# Side-chain changes in a nanobody against a bacterial winged helix-turn-helix regulator

The surface that this nanobody covers on its target, a bacterial winged helix-turn-helix transcriptional regulator, spans helices, strands and loops. It is rich in arginine, whose side chain offers both a positive charge and an aliphatic stem, and it includes a nonpolar patch of valine and proline.

Target sequence: MKKPNKDAVGGPVALTCRSEETGPLRDLLAKIGDKWSILLMVSLSRRPGYRARFSELQRLIDGISQRMLTTTLRQLERDGLLSRHVFAEVPPRVEYELTPLGLSLLEPMRTLVHWIGSNWDVIKEARVGFDHRIR

Starting nanobody (VHH) sequence: QVQLVESGGGLVQPGGSLRLSCAASGFTFDDFIMNWVRQPPGKGLEWVSDIDLDGDRKTYVDSVEGRFTIIRDNDKKMVYLQMTSLKTEDTAVYYCAKDNYDDDNDYLEHEGQGTQVTVSS

Computed backbone of the complex, before any changes:
């Protein structure tokens, strides 16, 4: 694998070419790149205490189904990016909260989203040029 | 409308095993996280375990991890709690519960009478 670009944002991160070392990285990046995962983490980050109830998240994330929200929450919980809390009340109350690990991921995500927004027109022009040559 | 019917409790010695069952009806079972909660004598409800929609991911309160296993069967609309290495502190009424996604209430819903588990020598 080639060395990372030394001009990249932040310090250099050495990526290896070994498949066993890139498998977990690819799995996590695919989950984080999922539309629902991004929207869920952003929505939680805007809530007081970085926590919310299921129904609040469903209202905040336009178009997400109950099944997709449930699945997304469980995937992020498995990766340690959020936690599910059951409070011993009557009846027991359930909330979801970003963990410190989940919060720490928001800064890299914001930087990536900013880059995408800043370069989208250039990317679109490249796509048009490519599609025109292939036609 | 929602019905959750627990069974399988009983009296058992410390170190023993039990399997609890919960029959569910009145809702789209496959769309809900299912839970076990318990109420020890003279105490409030305590969450024990939950299981995701397809049964792939399970979580447990620390005191039962390694001893209890939650299982679901979506075809039969059943939830189970396999309990091993039981301790006297596991004595409680056990309820199965589904997550409730009501607009202002994200509570665990339990409708059943529960099933009594008593662990004593």
């Amino acid at each position: 694998m080639k060395k990372p670009n030394k001009d990249a944002v932040g310090g250099p991160v050495a990526l290896t070419c070994r498949s066993e070392e890139t498998g977990p990285l690819r799995d996590l990046l695919a989950k984080i790149g999922d539309k629902w995962s991004i929207l869920l983490m952003v929505s939680l980050s805007r809530r007081p205490g970085y926590r919310a109830r299921f129904s609040e998240l469903q209202r905040l994330i336009d178009g997400i189904s109950q099944r997709m929200l449930t699945t997304t929450l469980r995937q992020l919980e498995r990766d340690g990016l959020l936690s599910r809390h059951v409070f011993a009340e009557v009846p027991p109350r359930v909330e979801y909260e970003l963990t410190p690990l989940g919060l720490s991921l928001l800064e890299p995500m914001r930087t990536l989203v900013h880059w995408i927004g800043s370069n989208w027109d250039v990317i679109k022009e490249a796509r048009v040029g490519f599609d025109h040559r292939i036609r | 409308q929602v019905q959750l019917v627990e069974s399988g409790g009983g009296l058992v010695q410390p170190g023993g095993s039990l399997r609890l069952s919960c029959a569910a009806s009145g809702f789209t079972f496959d769309d809900f996280i299912m839970n076990w909660v318990r109420q020890p004598p003279g105490k409030g409800l305590e969450w024990v375990s939950d299981i995701d929609l397809d049964g792939d991911r399970k979580t447990y309160v620390d005191s039962v991890e390694g001893r209890f296993t939650i299982i679901r069967d979506n075809d039969k609309k059943m939830v189970y709690l396999q309990m091993t290495s039981l301790k006297t502190e596991d004595t409680a009424v056990y309820y199965c519960a589904k997550d409730n996604y009501d607009d202002d209430n994200d509570y665990l819903e339990h409708e059943g009478q529960g099933t009594q588990v008593t662990v004593s020598s």

All structures and binding outcomes here are computed predictions, not experimental measurements. Each mutant is made from and compared with the parent sequence, the best design at that point. Numbering runs sequentially along each chain, without an antibody scheme, and residues belong to the binder unless assigned to the target.

## I33T/N35Y

I33 rests against target T70 and R74, and N35 hydrogen-bonds to target R84. Carrying I33T/N35Y, the nanobody is probably a weaker binder than the parent sequence. Its placement is too uncertain to assign contacts. Threonine may supply too little nonpolar surface, or tyrosine may crowd target R84.

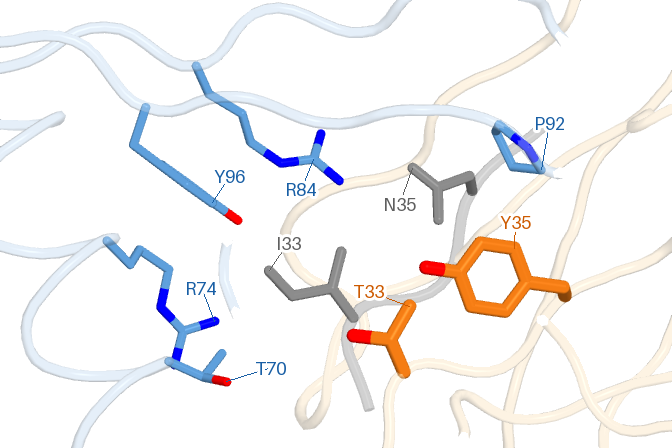
I33T/N35Y near target T70, R74 and R84, with old side chains gray, new ones orange and target residues blue. Dashes in these pictures mark polar contacts in a single prediction; the text follows the consensus of the predictions, so the two can differ.

## D54K/D106E

D54 forms a salt bridge with target R67, while D106 lies against target R53, F54 and S55 and hydrogen-bonds to target F54, S55 and V94. The prediction for D54K/D106E is a regression from the parent sequence. No reliable complex emerges. Lysine may repel target R67, and the longer glutamate may fit less well than aspartate.

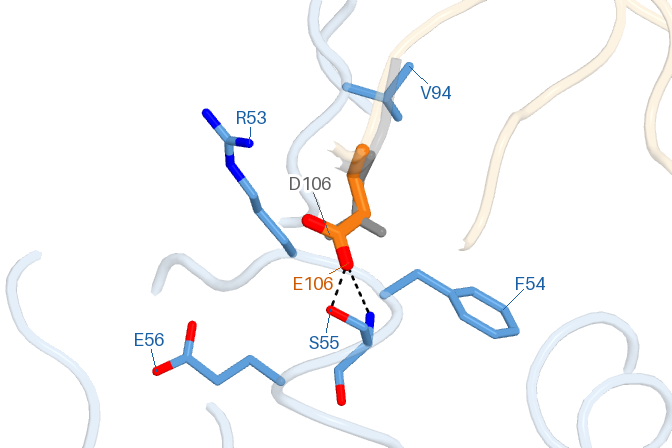
D106E beside target R53, F54, S55 and V94.

## L53D/Y101S

L53 contacts target R67 and T70, and Y101 contacts target F54 and Q66. The L53D/Y101S change is expected to decrease affinity greatly. The binding geometry is unresolved, but both substitutions trade large side chains for small polar ones, plausibly removing useful packing.

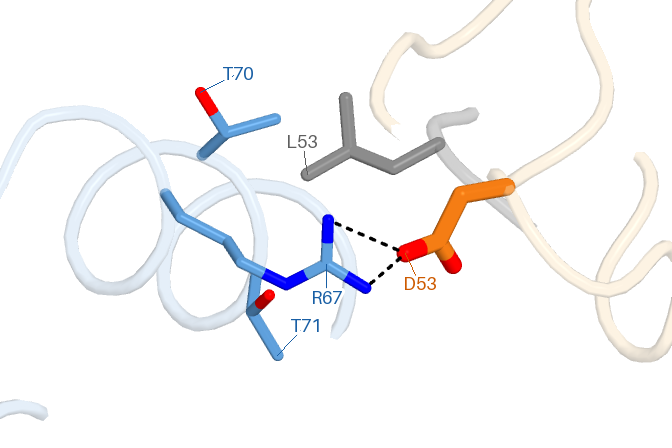
L53D beside target R67, T70 and T71.

## D50L/Y107R

D50 makes salt bridges with target R74 and R84, and Y107 leans on target P91. With D50L/Y107R, the nanobody is predicted to bind far more weakly than the parent sequence. It cannot be placed with confidence. Leucine would leave the arginines without a shared countercharge, and arginine may suit the proline less than an aromatic ring does.

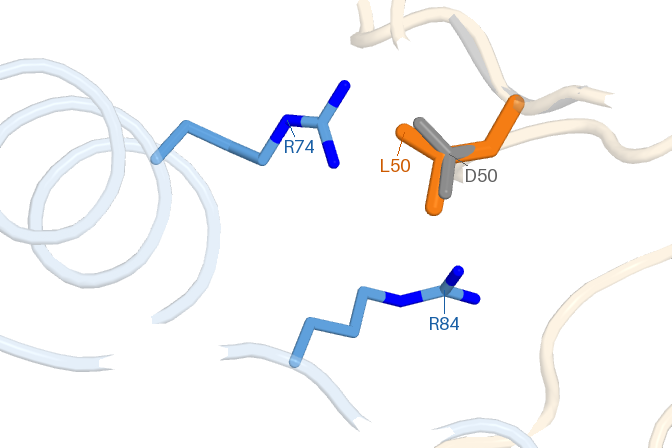
D50L laid onto the earlier design's pose, with target R74 and R84.

## D31T/F32Y

D31 pairs with target R67 and hydrogen-bonds through its backbone to target Q66, which F32 also touches. For D31T/F32Y, modelled binding is about unchanged, and the parent sequence is retained. Both contacts with target Q66 persist, while the salt bridge and the packing of D50 against target R84 disappear. The charge at position 31 therefore seems dispensable, perhaps because D54 also pairs with target R67.

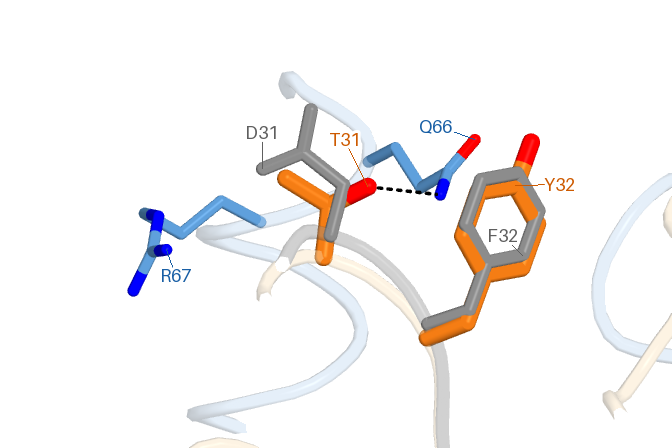
D31T/F32Y beside target Q66 and R67.

## N35Q/D99E

N35 and D99 both engage target R84, by a hydrogen bond and a salt bridge respectively. The N35Q/D99E change decreases predicted affinity. New contacts cannot be read reliably. Each side chain keeps its functional group but gains a methylene, suggesting that reach matters around this arginine.

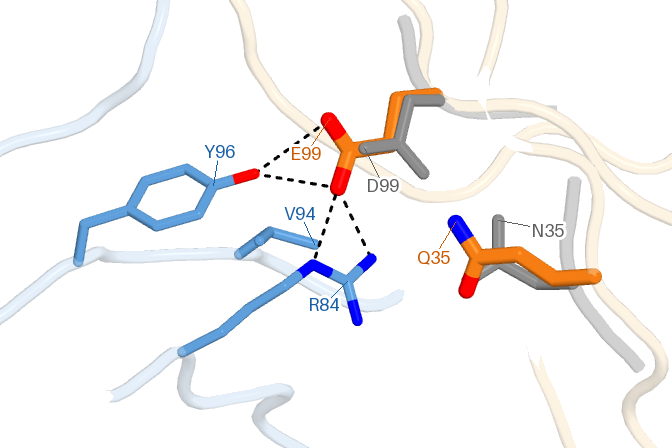
N35Q/D99E beside target R84, V94 and Y96.

## D102Y/L108V

The backbone of D102 hydrogen-bonds to target S55. L108 sits among target V86, P92 and V94, sharing a backbone hydrogen bond with the proline. Carrying D102Y/L108V, the nanobody is expected to be a much weaker binder than the parent sequence. Its orientation is uncertain. Valine may underfill the nonpolar patch, or tyrosine may disturb the binder's long loop.

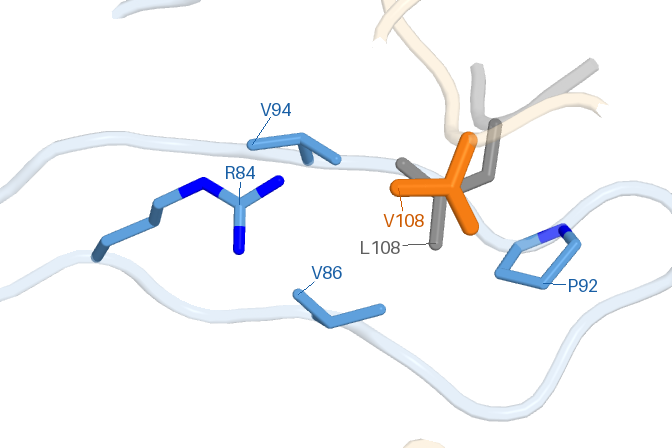
L108V among target R84, V86, P92 and V94.

## F32Y/R57F

F32 touches target Q66. R57 lies along target R74, Q75 and R78, close to the positive charge of the last, and its backbone hydrogen-bonds to target R74. The prediction for F32Y/R57F is a large improvement, and this mutant becomes the parent sequence.

Y32 still touches target Q66, and F57 lies against target R74, E77 and R78. The backbone hydrogen bond is lost, as is the packing of D50 against target R84. Relief of charge repulsion is a likely explanation, since F32Y makes little difference alongside D31T, although neither change is tested alone.

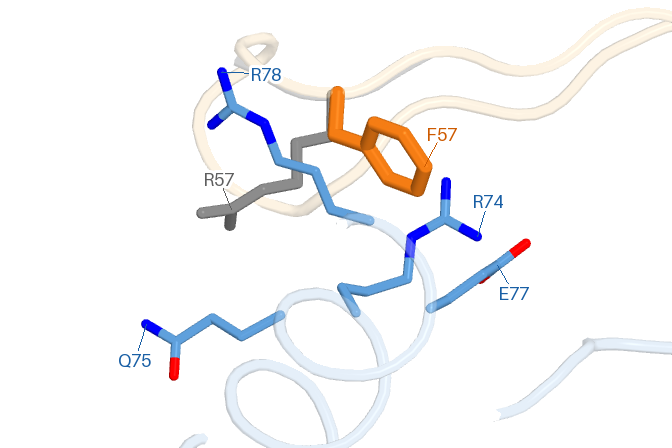
R57F beside target R74, Q75, E77 and R78.

## Y101P/D106P

Y101 rests on target F54 and Q66, and D106 has hydrogen bonds that include a backbone pairing with target V94. The Y101P/D106P change sharply decreases computed affinity. No dependable arrangement is found. Proline restricts the backbone and lacks an amide hydrogen, so the loop may lose its shape along with its side-chain contacts.

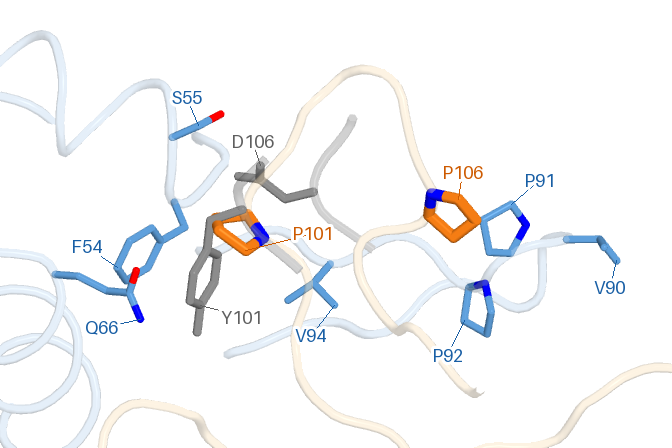
Y101P/D106P laid onto the earlier design's pose, with target F54, S55, Q66 and V94.

## I51T/F57I

I51 only grazes target R74, whereas F57 contacts target R74, E77 and R78. With I51T/F57I, the nanobody is predicted to be a stronger binder, and both changes pass into the parent sequence.

T51 remains marginal to the interface. I57 fits against target R74, Q75 and R78 and restores the backbone hydrogen bond to target R74. Isoleucine may thus recover the original arginine's fit without its charge, though a contribution from T51 cannot be excluded.

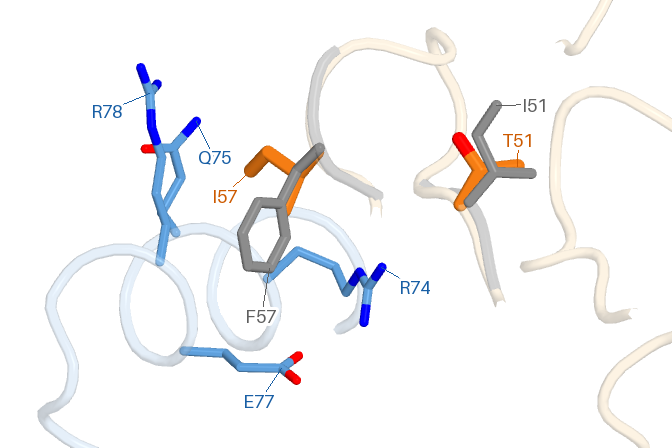
I51T/F57I beside target R74, Q75, E77 and R78.

## T59N/L108W

T59 brushes target R74 and E77, and L108 occupies the patch formed by target V86, P92 and V94. For T59N/L108W, modelled binding shows a large regression from the parent sequence. The complex is poorly defined. Tryptophan may be too large where valine is too small, although each is accompanied by another change.

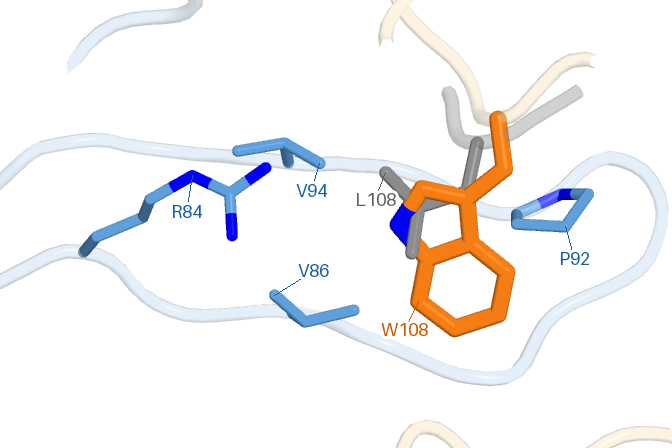
L108W among target R84, V86, P92 and V94.

## L53Q/I57Y

L53 contacts target R67 and T70, and I57 contacts target R74, Q75 and R78. The L53Q/I57Y change greatly decreases predicted affinity. Y57 keeps the contacts of isoleucine, but Q53 touches only target T70, and I33 parts from target R74. Lost nonpolar packing may be responsible, though the bulk of tyrosine could also contribute.

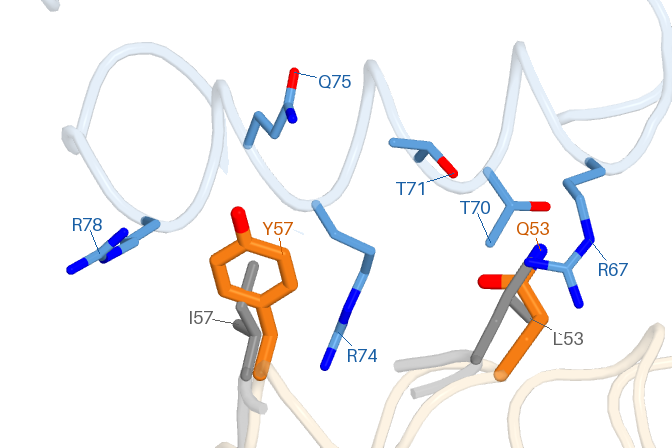
L53Q/I57Y beside target R67, T70, R74, Q75 and R78.

## I57E/Y101R

I57 lies along target R74, Q75 and R78, and Y101 against target F54 and Q66. Carrying I57E/Y101R, the nanobody is expected to bind more weakly than the parent sequence.

E57 gains a salt bridge with target R78 but packs less widely, and R101 merely skims target P91. Elsewhere, N105 and Y107 gain contacts while D31 and I33 lose some. The new charge pair apparently fails to offset the lost packing.

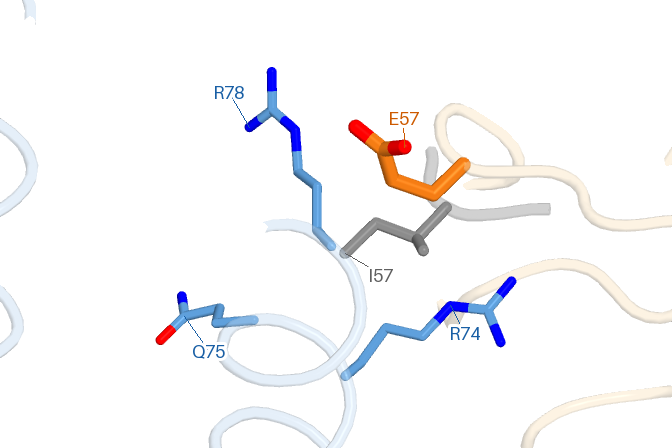
I57E beside target R74, Q75 and R78.

## D106Q/L108F

D106 and L108 make backbone hydrogen bonds with target V94 and P92 respectively, and their side chains meet target R53 to S55 and the nonpolar patch. The prediction for D106Q/L108F is a large regression from the parent sequence.

The nanobody shifts: Q106 holds no stable contact, F108 only grazes target V90 and P91, and L45 moves from target P92 to target A88 and E89. The larger side chains probably prevent the close approach that backbone pairing requires.

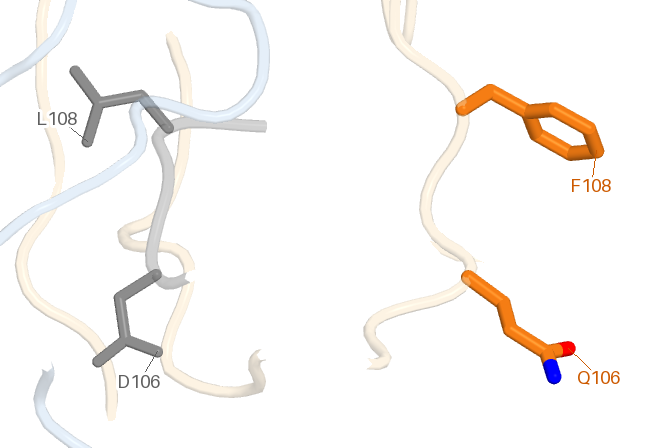
D106Q/L108F, with the old binder laid onto the new pose and no target residue near enough to draw.

## Y101V/D106Y

Y101 and D106 both touch target F54, and D106 hydrogen-bonds to target S55. The Y101V/D106Y change is computed to decrease affinity severely. No trustworthy structure results. Valine may lack the reach of the ring it replaces, and tyrosine may not fit the space that aspartate occupies.

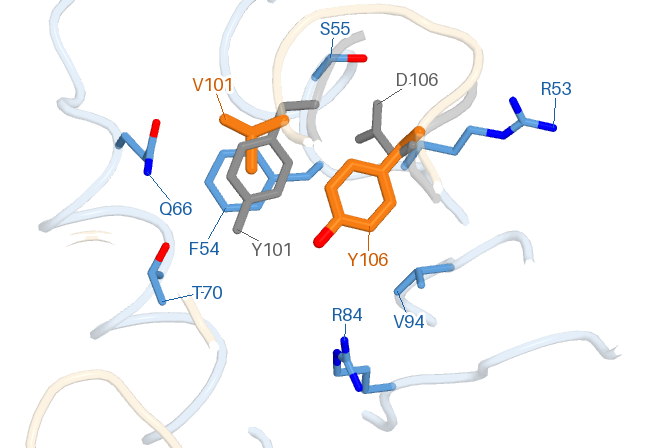
Y101V/D106Y beside target R53, F54, S55, Q66 and V94.

## D30P/D52L

The backbone of D30 hydrogen-bonds to target R67, and D52 rests against target R74. With D30P/D52L, the nanobody is predicted to be a far weaker binder than the parent sequence. Its contacts remain undetermined. Proline may distort the backbone, and both changes remove negative charge near arginines.

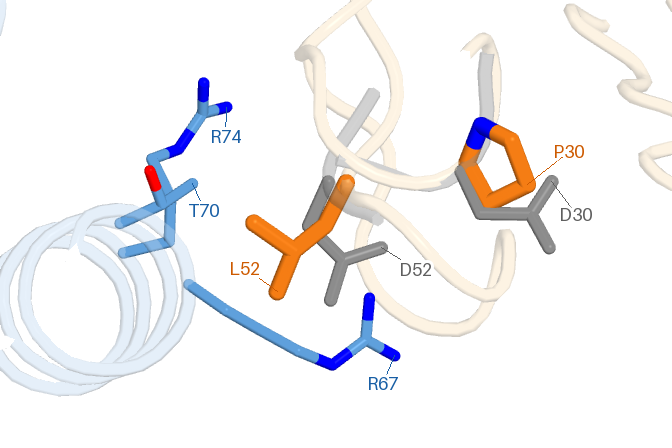
D30P/D52L beside target R67, T70 and R74.

## Y101F/D106E

Y101 contacts target F54 and Q66, while D106 contacts target R53 to S55 and V94. For Y101F/D106E, modelled binding shows a large regression from the parent sequence. Both new residues keep these interactions, and only the packing of I33 against target R84 is lost. The contacts do not explain so large an effect.

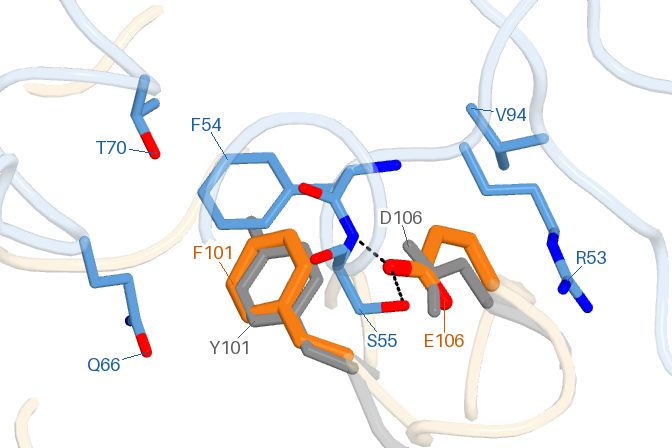
Y101F/D106E beside target R53, F54, S55, Q66 and V94.

## F32Y/I51T/R57I

The best design overall carries F32Y/I51T/R57I. It is predicted to bind far better than the starting nanobody, with moderate confidence in the modelled interface.

Final sequence: QVQLVESGGGLVQPGGSLRLSCAASGFTFDDYIMNWVRQPPGKGLEWVSDTDLDGDIKTYVDSVEGRFTIIRDNDKKMVYLQMTSLKTEDTAVYYCAKDNYDDDNDYLEHEGQGTQVTVSS

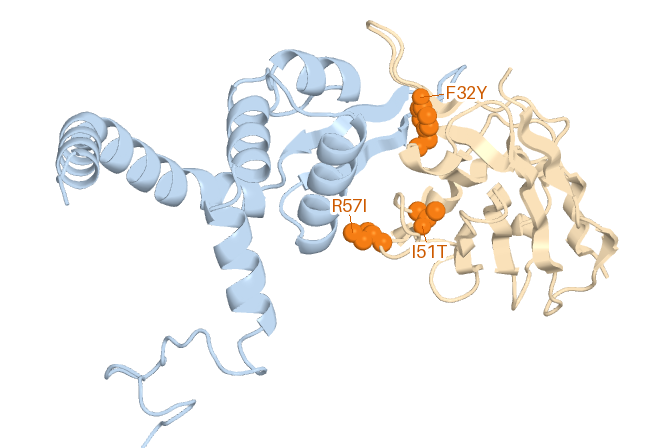
The whole final complex, with the target pale blue, the binder pale orange and the side chains of F32Y/I51T/R57I as orange spheres.

The predictions favor a binder that meets the target's arginines with both charge and packing. Short acidic side chains supply the charge, with D50 and D99 at target R84, D50 also at target R74, and D54 at target R67. I33 and L53 supply nonpolar contact with the helical surface. Position 57 does best with an uncharged, nonpolar residue, particularly isoleucine in the company of T51, while positions 31 and 32 tolerate modest change.

In the long loop, the predictions favor tyrosine at 101, aspartate at 106 and leucine at 108, with the backbone paired to target P92 and V94. Because the changes come in pairs, these individual preferences remain inferences. The features to avoid appear to be positive charge near target R67 or R78, polar replacements for packing residues, proline in the contacting loops, and altered side-chain size at positions 35, 99, 106 and 108, even where the chemistry is conserved.